Researcher: The target is a phage XkdN-like protein from Clostridium: MNKMSLEDFIKKGLEKSEGIRKEADIEIEGYGPITFIRPTEDNILEYLDAQANAIKMNKNEEIIGTDYKLLANASKEFIYFSCPFLQNPELHKAWGIKDPLDAPVKAFGVENLAGIAKKIKEAFGDGKKTKEKLKN

The starting binder is a nanobody: QVKLEESGGGLVQAGRSLRLSCAASEHLLNFKLLGWFRQAPGKERESVAVINVDIDRTSYADSVKGRFTISRDNAKKTLYLQMNSLKPEDTAVYYCAAYRSARYGGWSWGQGTQVTVSS

Computed backbone of the complex, before any changes:
């Protein structure tokens, strides 16, 4: 067997990029399926960093709590940027939203943001492909 | 804290055009959202046009879609709103706004510029 050539590595990387899932319909309680778009790499990294920074530890590196305000704020951003419906000024007007970044809270409730952010991250996890046919 | 300064407002007849500018004190690529908002007398402030900077996607309120165009010039650190076919109901104070992140203070706002559209 030959080792991976640069040319084959480039080709495989392009094939992977072309096959990456760009959209997903995610079942959201109270609404049904809502279309989300793949988060940018920067938005994923910001969300992961916020999760890490939300962990509270004592001197013995034992977990003693969670900074829920930090996590909720990061979750609403992650959701907002992955959901075209929430970015639409028409929705903001209809719901009386003054700060567009409040749309995820208005839609889903602050207590549900972390769970929805997790669903989005899982729907676009590594190896996920373009939307599959219904028969499969 | 970024400074945002709007200009280009004024009194204009219905059917005419106006272009608003917003000068920023730092590079526009530092923000995740750039937008124009407006507040008519006695009404709540509402979003008019917003750019998602990372993916260069624009969104518009239905009431301005097809008539208003948001754009930017990164080299000049300037955000624009081209307002065509103006109507009396477009009368409002127009605000430029930029969103960095919830961690870094959320939205920054300009002082506003008055647009008045006469019949």
């Amino acid at each position: 067997m030959n080792k991976m050539s640069l040319e084959d590595f480039i080709k495989k990387g392009l094939e992977k990029s072309e096959g990456i899932r760009k959209e997903a319909d995610i079942e959201i309680e109270g609404y049904g399926p809502i279309t989300f778009i793949r988060p940018t790499e920067d938005n994923i990294l910001e969300y992961l960093d916020a999760q890490a920074n939300a962990i509270k530890m004592n001197k013995n590196e034992e977990i003693i709590g969670t900074d829920y305000k930090l996590l909720a704020n990061a979750s609403k951003e992650f959701i907002y940027f992955s959901c075209p419906f929430l970015q639409n000024p028409e929705l903001h007007k209809a719901w009386g939203i003054k700060d567009p970044l409040d749309a995820p809270v208005k839609a889903f409730g602050v207590e549900n943001l972390a769970g929805i952010a997790k669903k989005i991250k899982e729907a676009f996890g590594d190896g996920k492909k373009t939307k599959e046919k219904l028969k499969n | 804290q970024v400074k945002l300064e709007e200009s280009g407002g004024g009194l204009v007849q219905a059917g005419r055009s106006l272009r608003l500018s917003c000068a920023a004190s730092e590079h526009l690529l530092n923000f995740k959202l750039l937008g124009w908002f407006r507040q008519a007398p006695g009404k709540e402030r509402e979003s008019v046009a917003v750019i998602n900077v990372d993916i260069d996607r624009t969104s518009y309120a239905d009431s301005v879609k097809g008539r208003f165009t948001i754009s930017r010039d990164n080299a000049k650190k300037t955000l624009y709103l081209q307002m065509n076919s103006l109507k009396p109901e477009d009368t409002a104070v127009y605000y430029c706004a930029a969103y960095r992140s919830a961690r870094y203070g959320g939205w920054s706002w300009g002082q506003g510029t008055q647009v008045t559209v006469s019949s």

Where is the site?

Modeller: On a mostly helical surface with an adjoining loop. All structures and changes in binding here are computed, not measured. Numbering is sequential along each chain, without an antibody scheme.

Researcher: In the binder's CDR2, Asn52 touches target Phe81. In CDR3, Tyr99 hydrogen-bonds to target Glu77 and packs against it, Phe81 and Leu101, while Trp107 hydrogen-bonds to target Asp99 and contacts Pro100 and Leu101. Suppose N52T, Y99M and W107H were present. Would this be a poorer binder?

Modeller: Yes, a far poorer one is predicted. No reliable pose emerges, and the three effects cannot be separated.

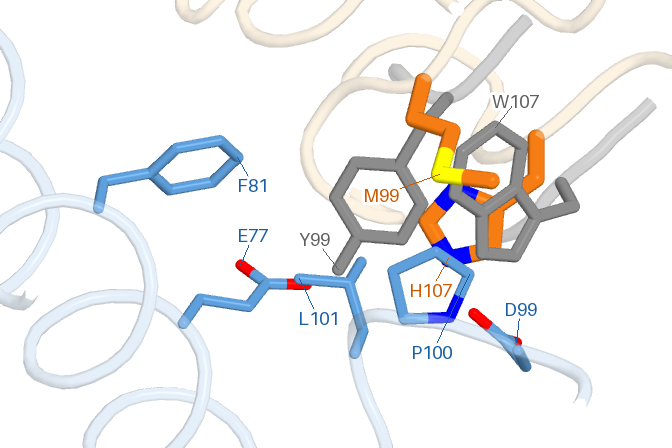
W107H and Y99M near target Glu77, Phe81 and Asp99, with old side chains gray, new ones orange and target residues blue. The close-ups each come from a single predicted structure, whose polar contacts are dashed; only those that persist from model to model count as bonds in the text.

Researcher: What happens with Y99M alone, replacing the ring beside target Glu77?

Modeller: Binding probably deteriorates sharply, with no dependable pose. Methionine is hydrophobic but lacks the ring and hydroxyl, suggesting that hydrophobicity is insufficient here.

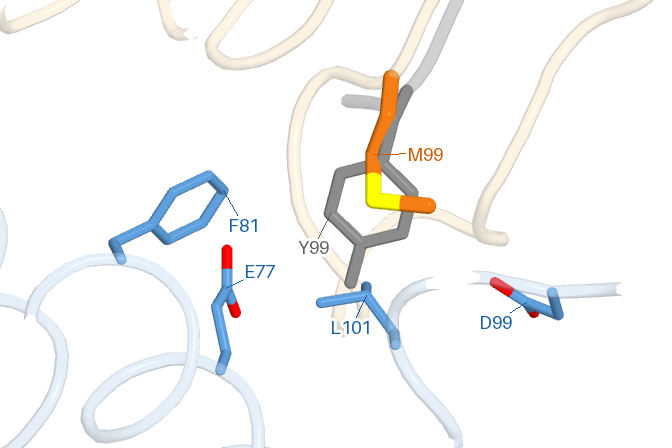
Y99M near target Glu77, Phe81 and Leu101.

Researcher: CDR1's Leu33 rests against target Tyr80 and Phe81, and CDR3's Ala102 hydrogen-bonds through its backbone to target Glu77. Could L33F, Y99H and A102V boost binding?

Modeller: No, they likely reduce it greatly, leaving the binder's placement uncertain. Histidine's smaller ring may not reproduce tyrosine's contacts, though any of the three could contribute.

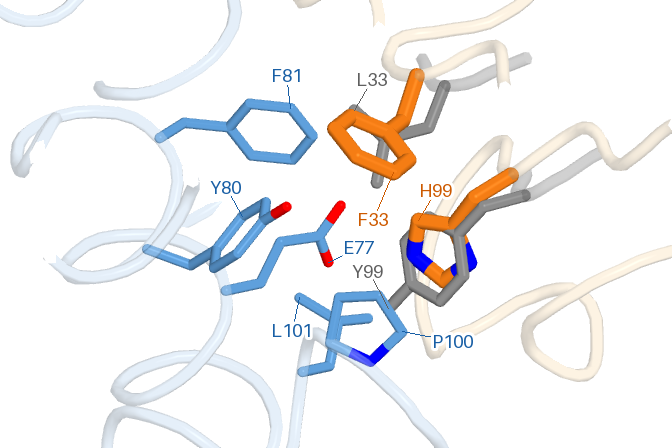
L33F and Y99H near target Glu77, Tyr80 and Phe81.

Researcher: How would you describe the impact of Y99S, where tyrosine meets target Glu77, Phe81 and Leu101?

Modeller: Strongly negative, most likely, with no convincing complex. Serine keeps a hydroxyl, but presumably cannot reach as far or fill the ring's space.

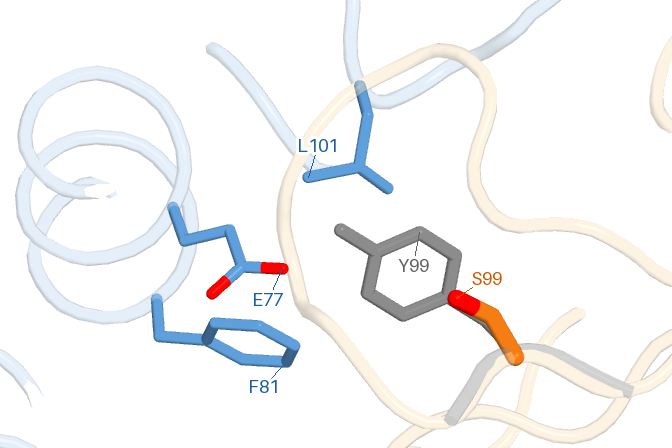
Y99S overlaid on the earlier pose, near target Glu77, Phe81 and Leu101.

Researcher: CDR2's Ile55 grazes target Ile37 and Thr40, and its Arg57 grazes target Ile37, Pro84 and Gln87. CDR3's Ser101 brushes target Glu77. I'm considering ordering I55N, R57H and S101K together. Is that better or worse than the working design?

Modeller: Worse; predicted binding drops. Lys101 gains packing and a salt bridge with target Glu46, while Asn55 only skims target Ile37 and His57 target Gln87. The new charge pair apparently cannot offset the combination's costs.

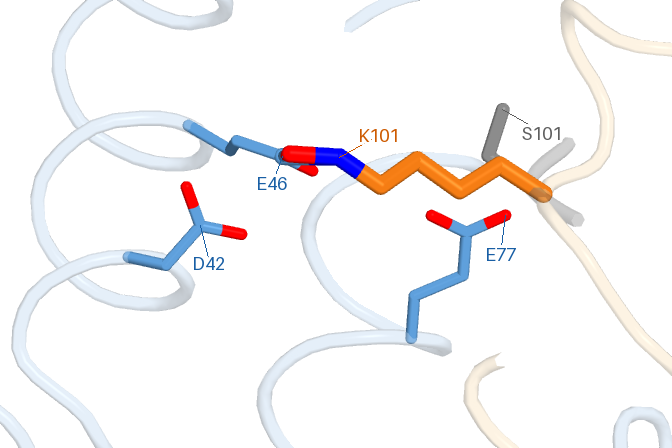
S101K near target Asp42, Glu46 and Glu77.

Researcher: Would L33S, Y99R and S101M, at positions facing target Tyr80, Phe81 and Glu77, strengthen the grip?

Modeller: No, the modelled grip weakens greatly, and no trustworthy pose remains. Arginine could in principle pair with target Glu77, but losing leucine and tyrosine packing may matter more.

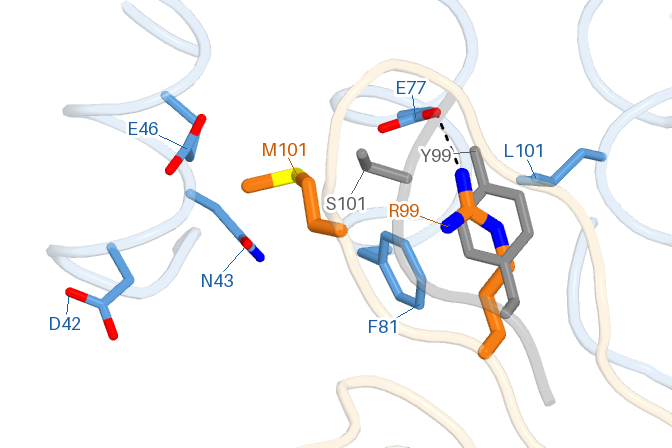
Y99R and S101M near target Glu46, Glu77 and Phe81.

Researcher: Suppose Y99K alone replaced the hydrogen-bond partner of target Glu77. Would the binder be poorer?

Modeller: Yes, much poorer in the prediction, with its placement unresolved. A flexible positive chain seems no substitute for tyrosine, even beside an acid.

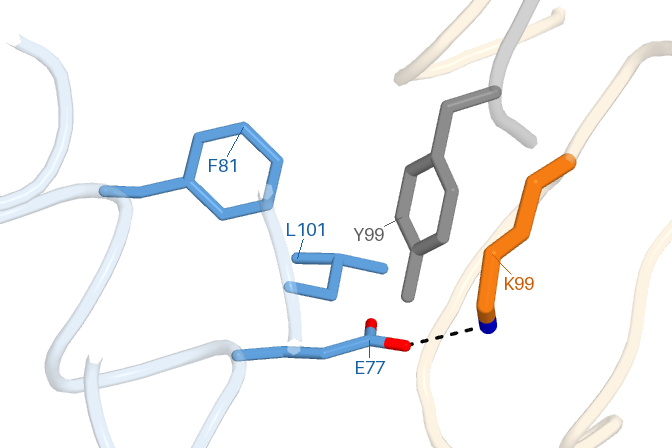
Y99K near target Glu77, Phe81 and Leu101.

Researcher: CDR2's Asp54 lies near the like-charged target Asp42, while binder Leu33 and Trp107 cover hydrophobic target residues. What happens with L33E, D54V and W107D?

Modeller: Binding probably deteriorates badly, without a credible pose. Any relief of repulsion may be outweighed by putting acids against hydrophobic surfaces and near target Asp99.

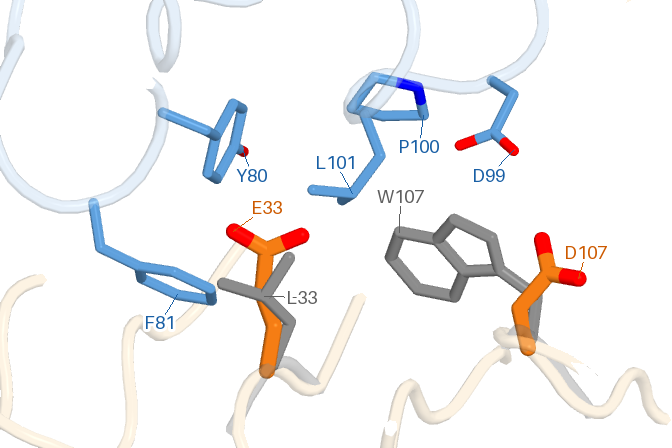
L33E and W107D overlaid on the earlier pose, near target Phe81, Asp99 and Leu101.

Researcher: Could L33I, R57Y and Y99D boost binding, replacing packing around target Phe81, a glancing contact with Pro84 and the bond to Glu77?

Modeller: No, they likely reduce it severely, and no clear pose results. Aspartate might repel target Glu77, although this trial doesn't isolate it.

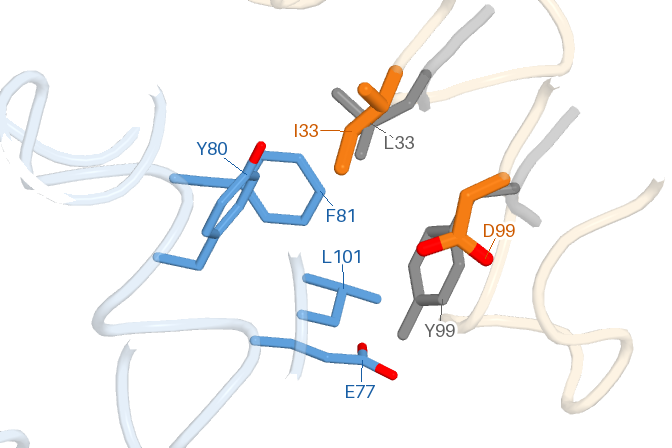
L33I and Y99D near target Glu77, Tyr80 and Phe81.

Researcher: How would you describe the impact of A102V alone, where the backbone bonds to target Glu77?

Modeller: Positive, most likely. Valine keeps that bond and packs against target Asn73 and Glu77, plausibly through its extra methyl groups. It enters the working design.

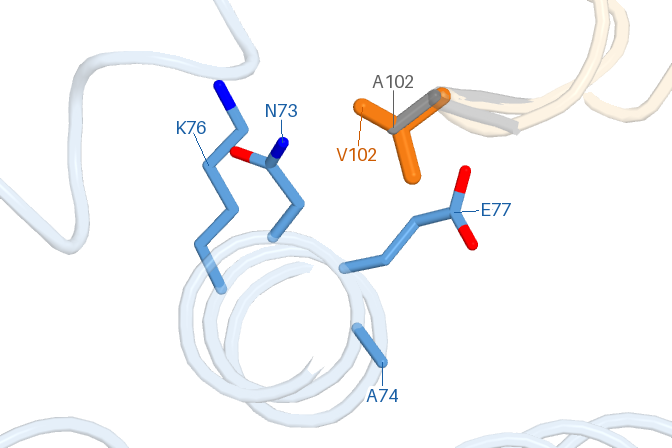
A102V near target Asn73, Ala74 and Glu77.

Researcher: CDR2's Ser59 sits against target Pro89, while binder Arg57 and Ser101 make only light contacts. If I order R57M, S59G and S101A together, is binding better or worse?

Modeller: Worse; it is expected to drop. Met57 packs against target Pro84, but Gly59 scarcely reaches target Pro89, Ala101 adds little, and binder Asn52 loses target Phe81. The lost packing may outweigh the gain.

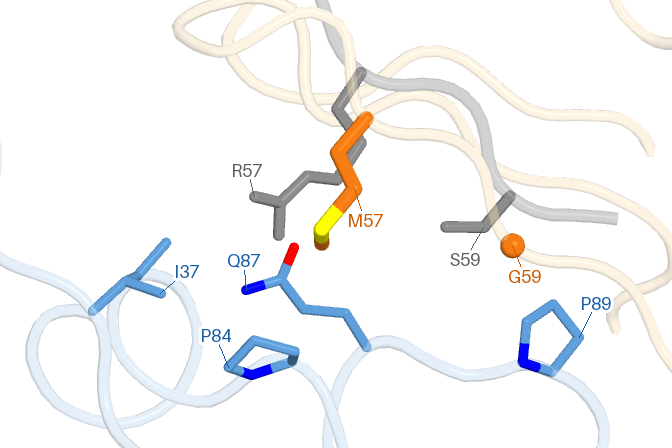
R57M and S59G near target Pro84, Gln87 and Pro89.

Researcher: CDR1's Leu29 has no consistent contact, Val102 touches target Asn73 and Glu77, and CDR3's Arg103 forms a salt bridge with target Asp49. Would L29S, V102A and R103I strengthen the grip?

Modeller: Yes, predicted binding strengthens greatly. Ile103 packs against target Asp49 and Ala50. Ala102 keeps its backbone bond and touches target Asn73 and Ala74, while Ser29 makes no lasting contact. Elsewhere, binder Lys32 gains packing with target Glu77 and binder Leu33 with target Leu101, though framework Glu44 loses its salt bridge to target Lys98. A compact hydrophobic residue may seat CDR3 better against the helices. All three replacements carry forward.

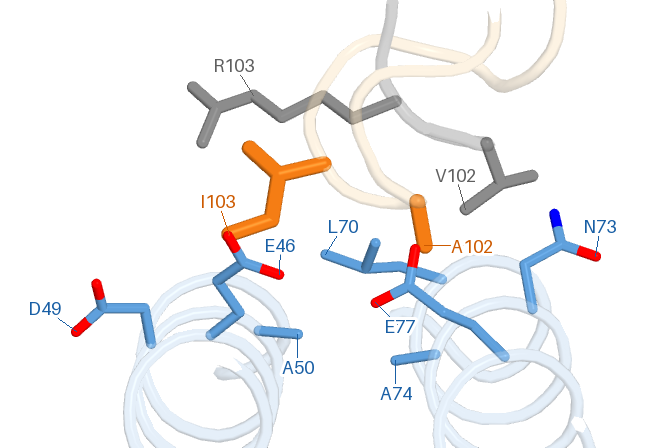
V102A and R103I near target Asp49, Ala50, Asn73 and Ala74.

Researcher: CDR1's Lys32 now hydrogen-bonds to target Asn43, pairs with target Glu46 and packs against Glu77 and Phe81. Binder Ser101 skims both those acids, and Trp107 holds target Asp99 and Leu101. Suppose K32E, S101A and W107V were present. Would the binder be poorer?

Modeller: Yes, far poorer by computation, with no reliable pose. Reversing a charge beside two acids and removing tryptophan's hydrogen-bonding ring are both plausible causes.

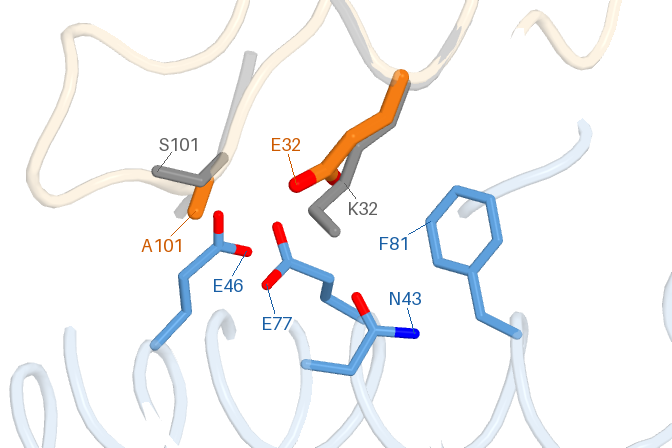
K32E and S101A overlaid on the earlier pose, near target Asn43, Glu46 and Glu77.

Researcher: What happens with S59G, S101N and A102F, where the serines meet target Pro89 and those acids, respectively, and alanine meets target Asn73 and Ala74?

Modeller: Binding probably deteriorates greatly. Phe102 keeps the backbone bond and spreads across target Leu70, Asn73, Ala74 and Glu77, but Gly59 and Asn101 make only faint contacts, and binder Leu33 loses target Leu101. The bulky ring may disturb the fit, or glycine may cost useful packing.

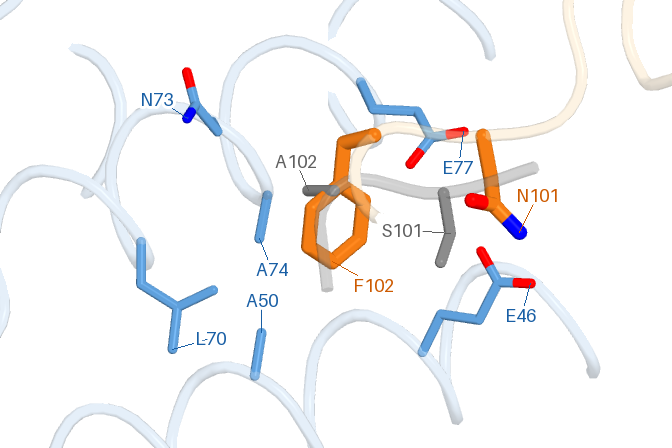
A102F and S101N near target Leu70, Asn73 and Glu77.

Researcher: Could I103R alone boost binding, replacing the isoleucine against target Asp49 and Ala50?

Modeller: No, it likely reduces binding sharply. The salt bridge to target Asp49 returns, but isoleucine's packing disappears and binder Ala102 loses target Ala74. This isolates position 103, where close packing appears worth more than a charge pair.

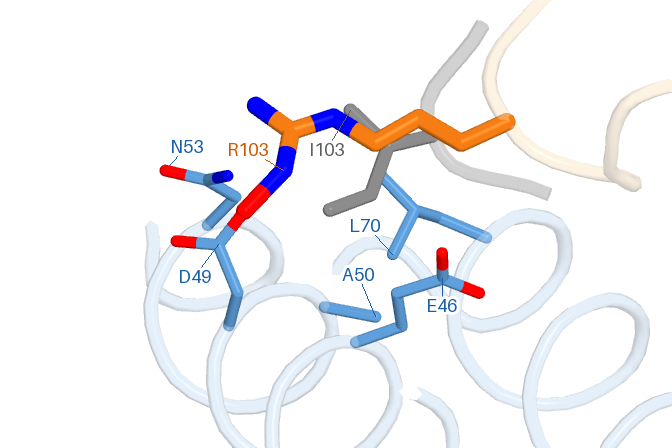
I103R near target Asp49, Ala50 and Asn53.

Researcher: CDR2's Val50 just brushes target Pro100, while binder Lys32 and Tyr99 both engage target Glu77. How would you describe the impact of K32R, V50L and Y99T?

Modeller: Negative, most likely. Arg32 adds a salt bridge to target Glu77, and Leu50 packs against target Pro89 and Pro100. However, the pose shifts and Thr99 only grazes target Leu101. The gains seemingly cannot make up for losing tyrosine.

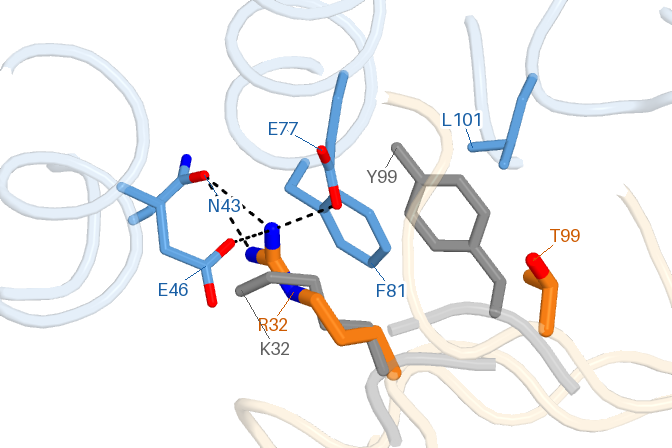
K32R and Y99T near target Glu46, Glu77 and Leu101.

Researcher: Which design is best overall?

Modeller: The starting nanobody with L29S and R103I, predicted to bind far better than the original: QVKLEESGGGLVQAGRSLRLSCAASEHLSNFKLLGWFRQAPGKERESVAVINVDIDRTSYADSVKGRFTISRDNAKKTLYLQMNSLKPEDTAVYYCAAYRSAIYGGWSWGQGTQVTVSS

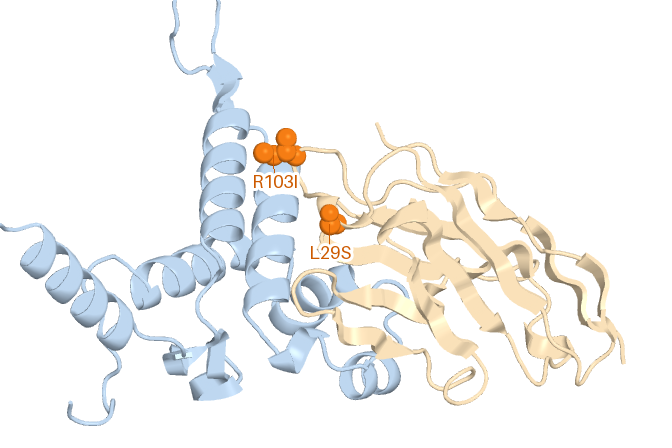
The final complex, with the target pale blue, the binder pale orange and the L29S and R103I side chains as orange spheres.

Researcher: What does this target want from a binder?

Modeller: The predictions favor tyrosine at binder position 99, bonding to target Glu77 and packing against Leu101, and isoleucine at 103, against target Asp49 and Ala50. Single replacements support both. Position 102 suits alanine or valine, with its backbone bonded to target Glu77.

Less directly, combined replacements support keeping binder Lys32 positive beside target Glu46, Leu33 hydrophobic against target Phe81, Ser59 against target Pro89, and Trp107's large ring at target Asp99 and Leu101. They argue against acids at binder positions 32, 33 and 107, glycine at 59 and a bulky ring at 102. Although the site has several acids, the predictions discourage trading well-fitted packing for a salt bridge.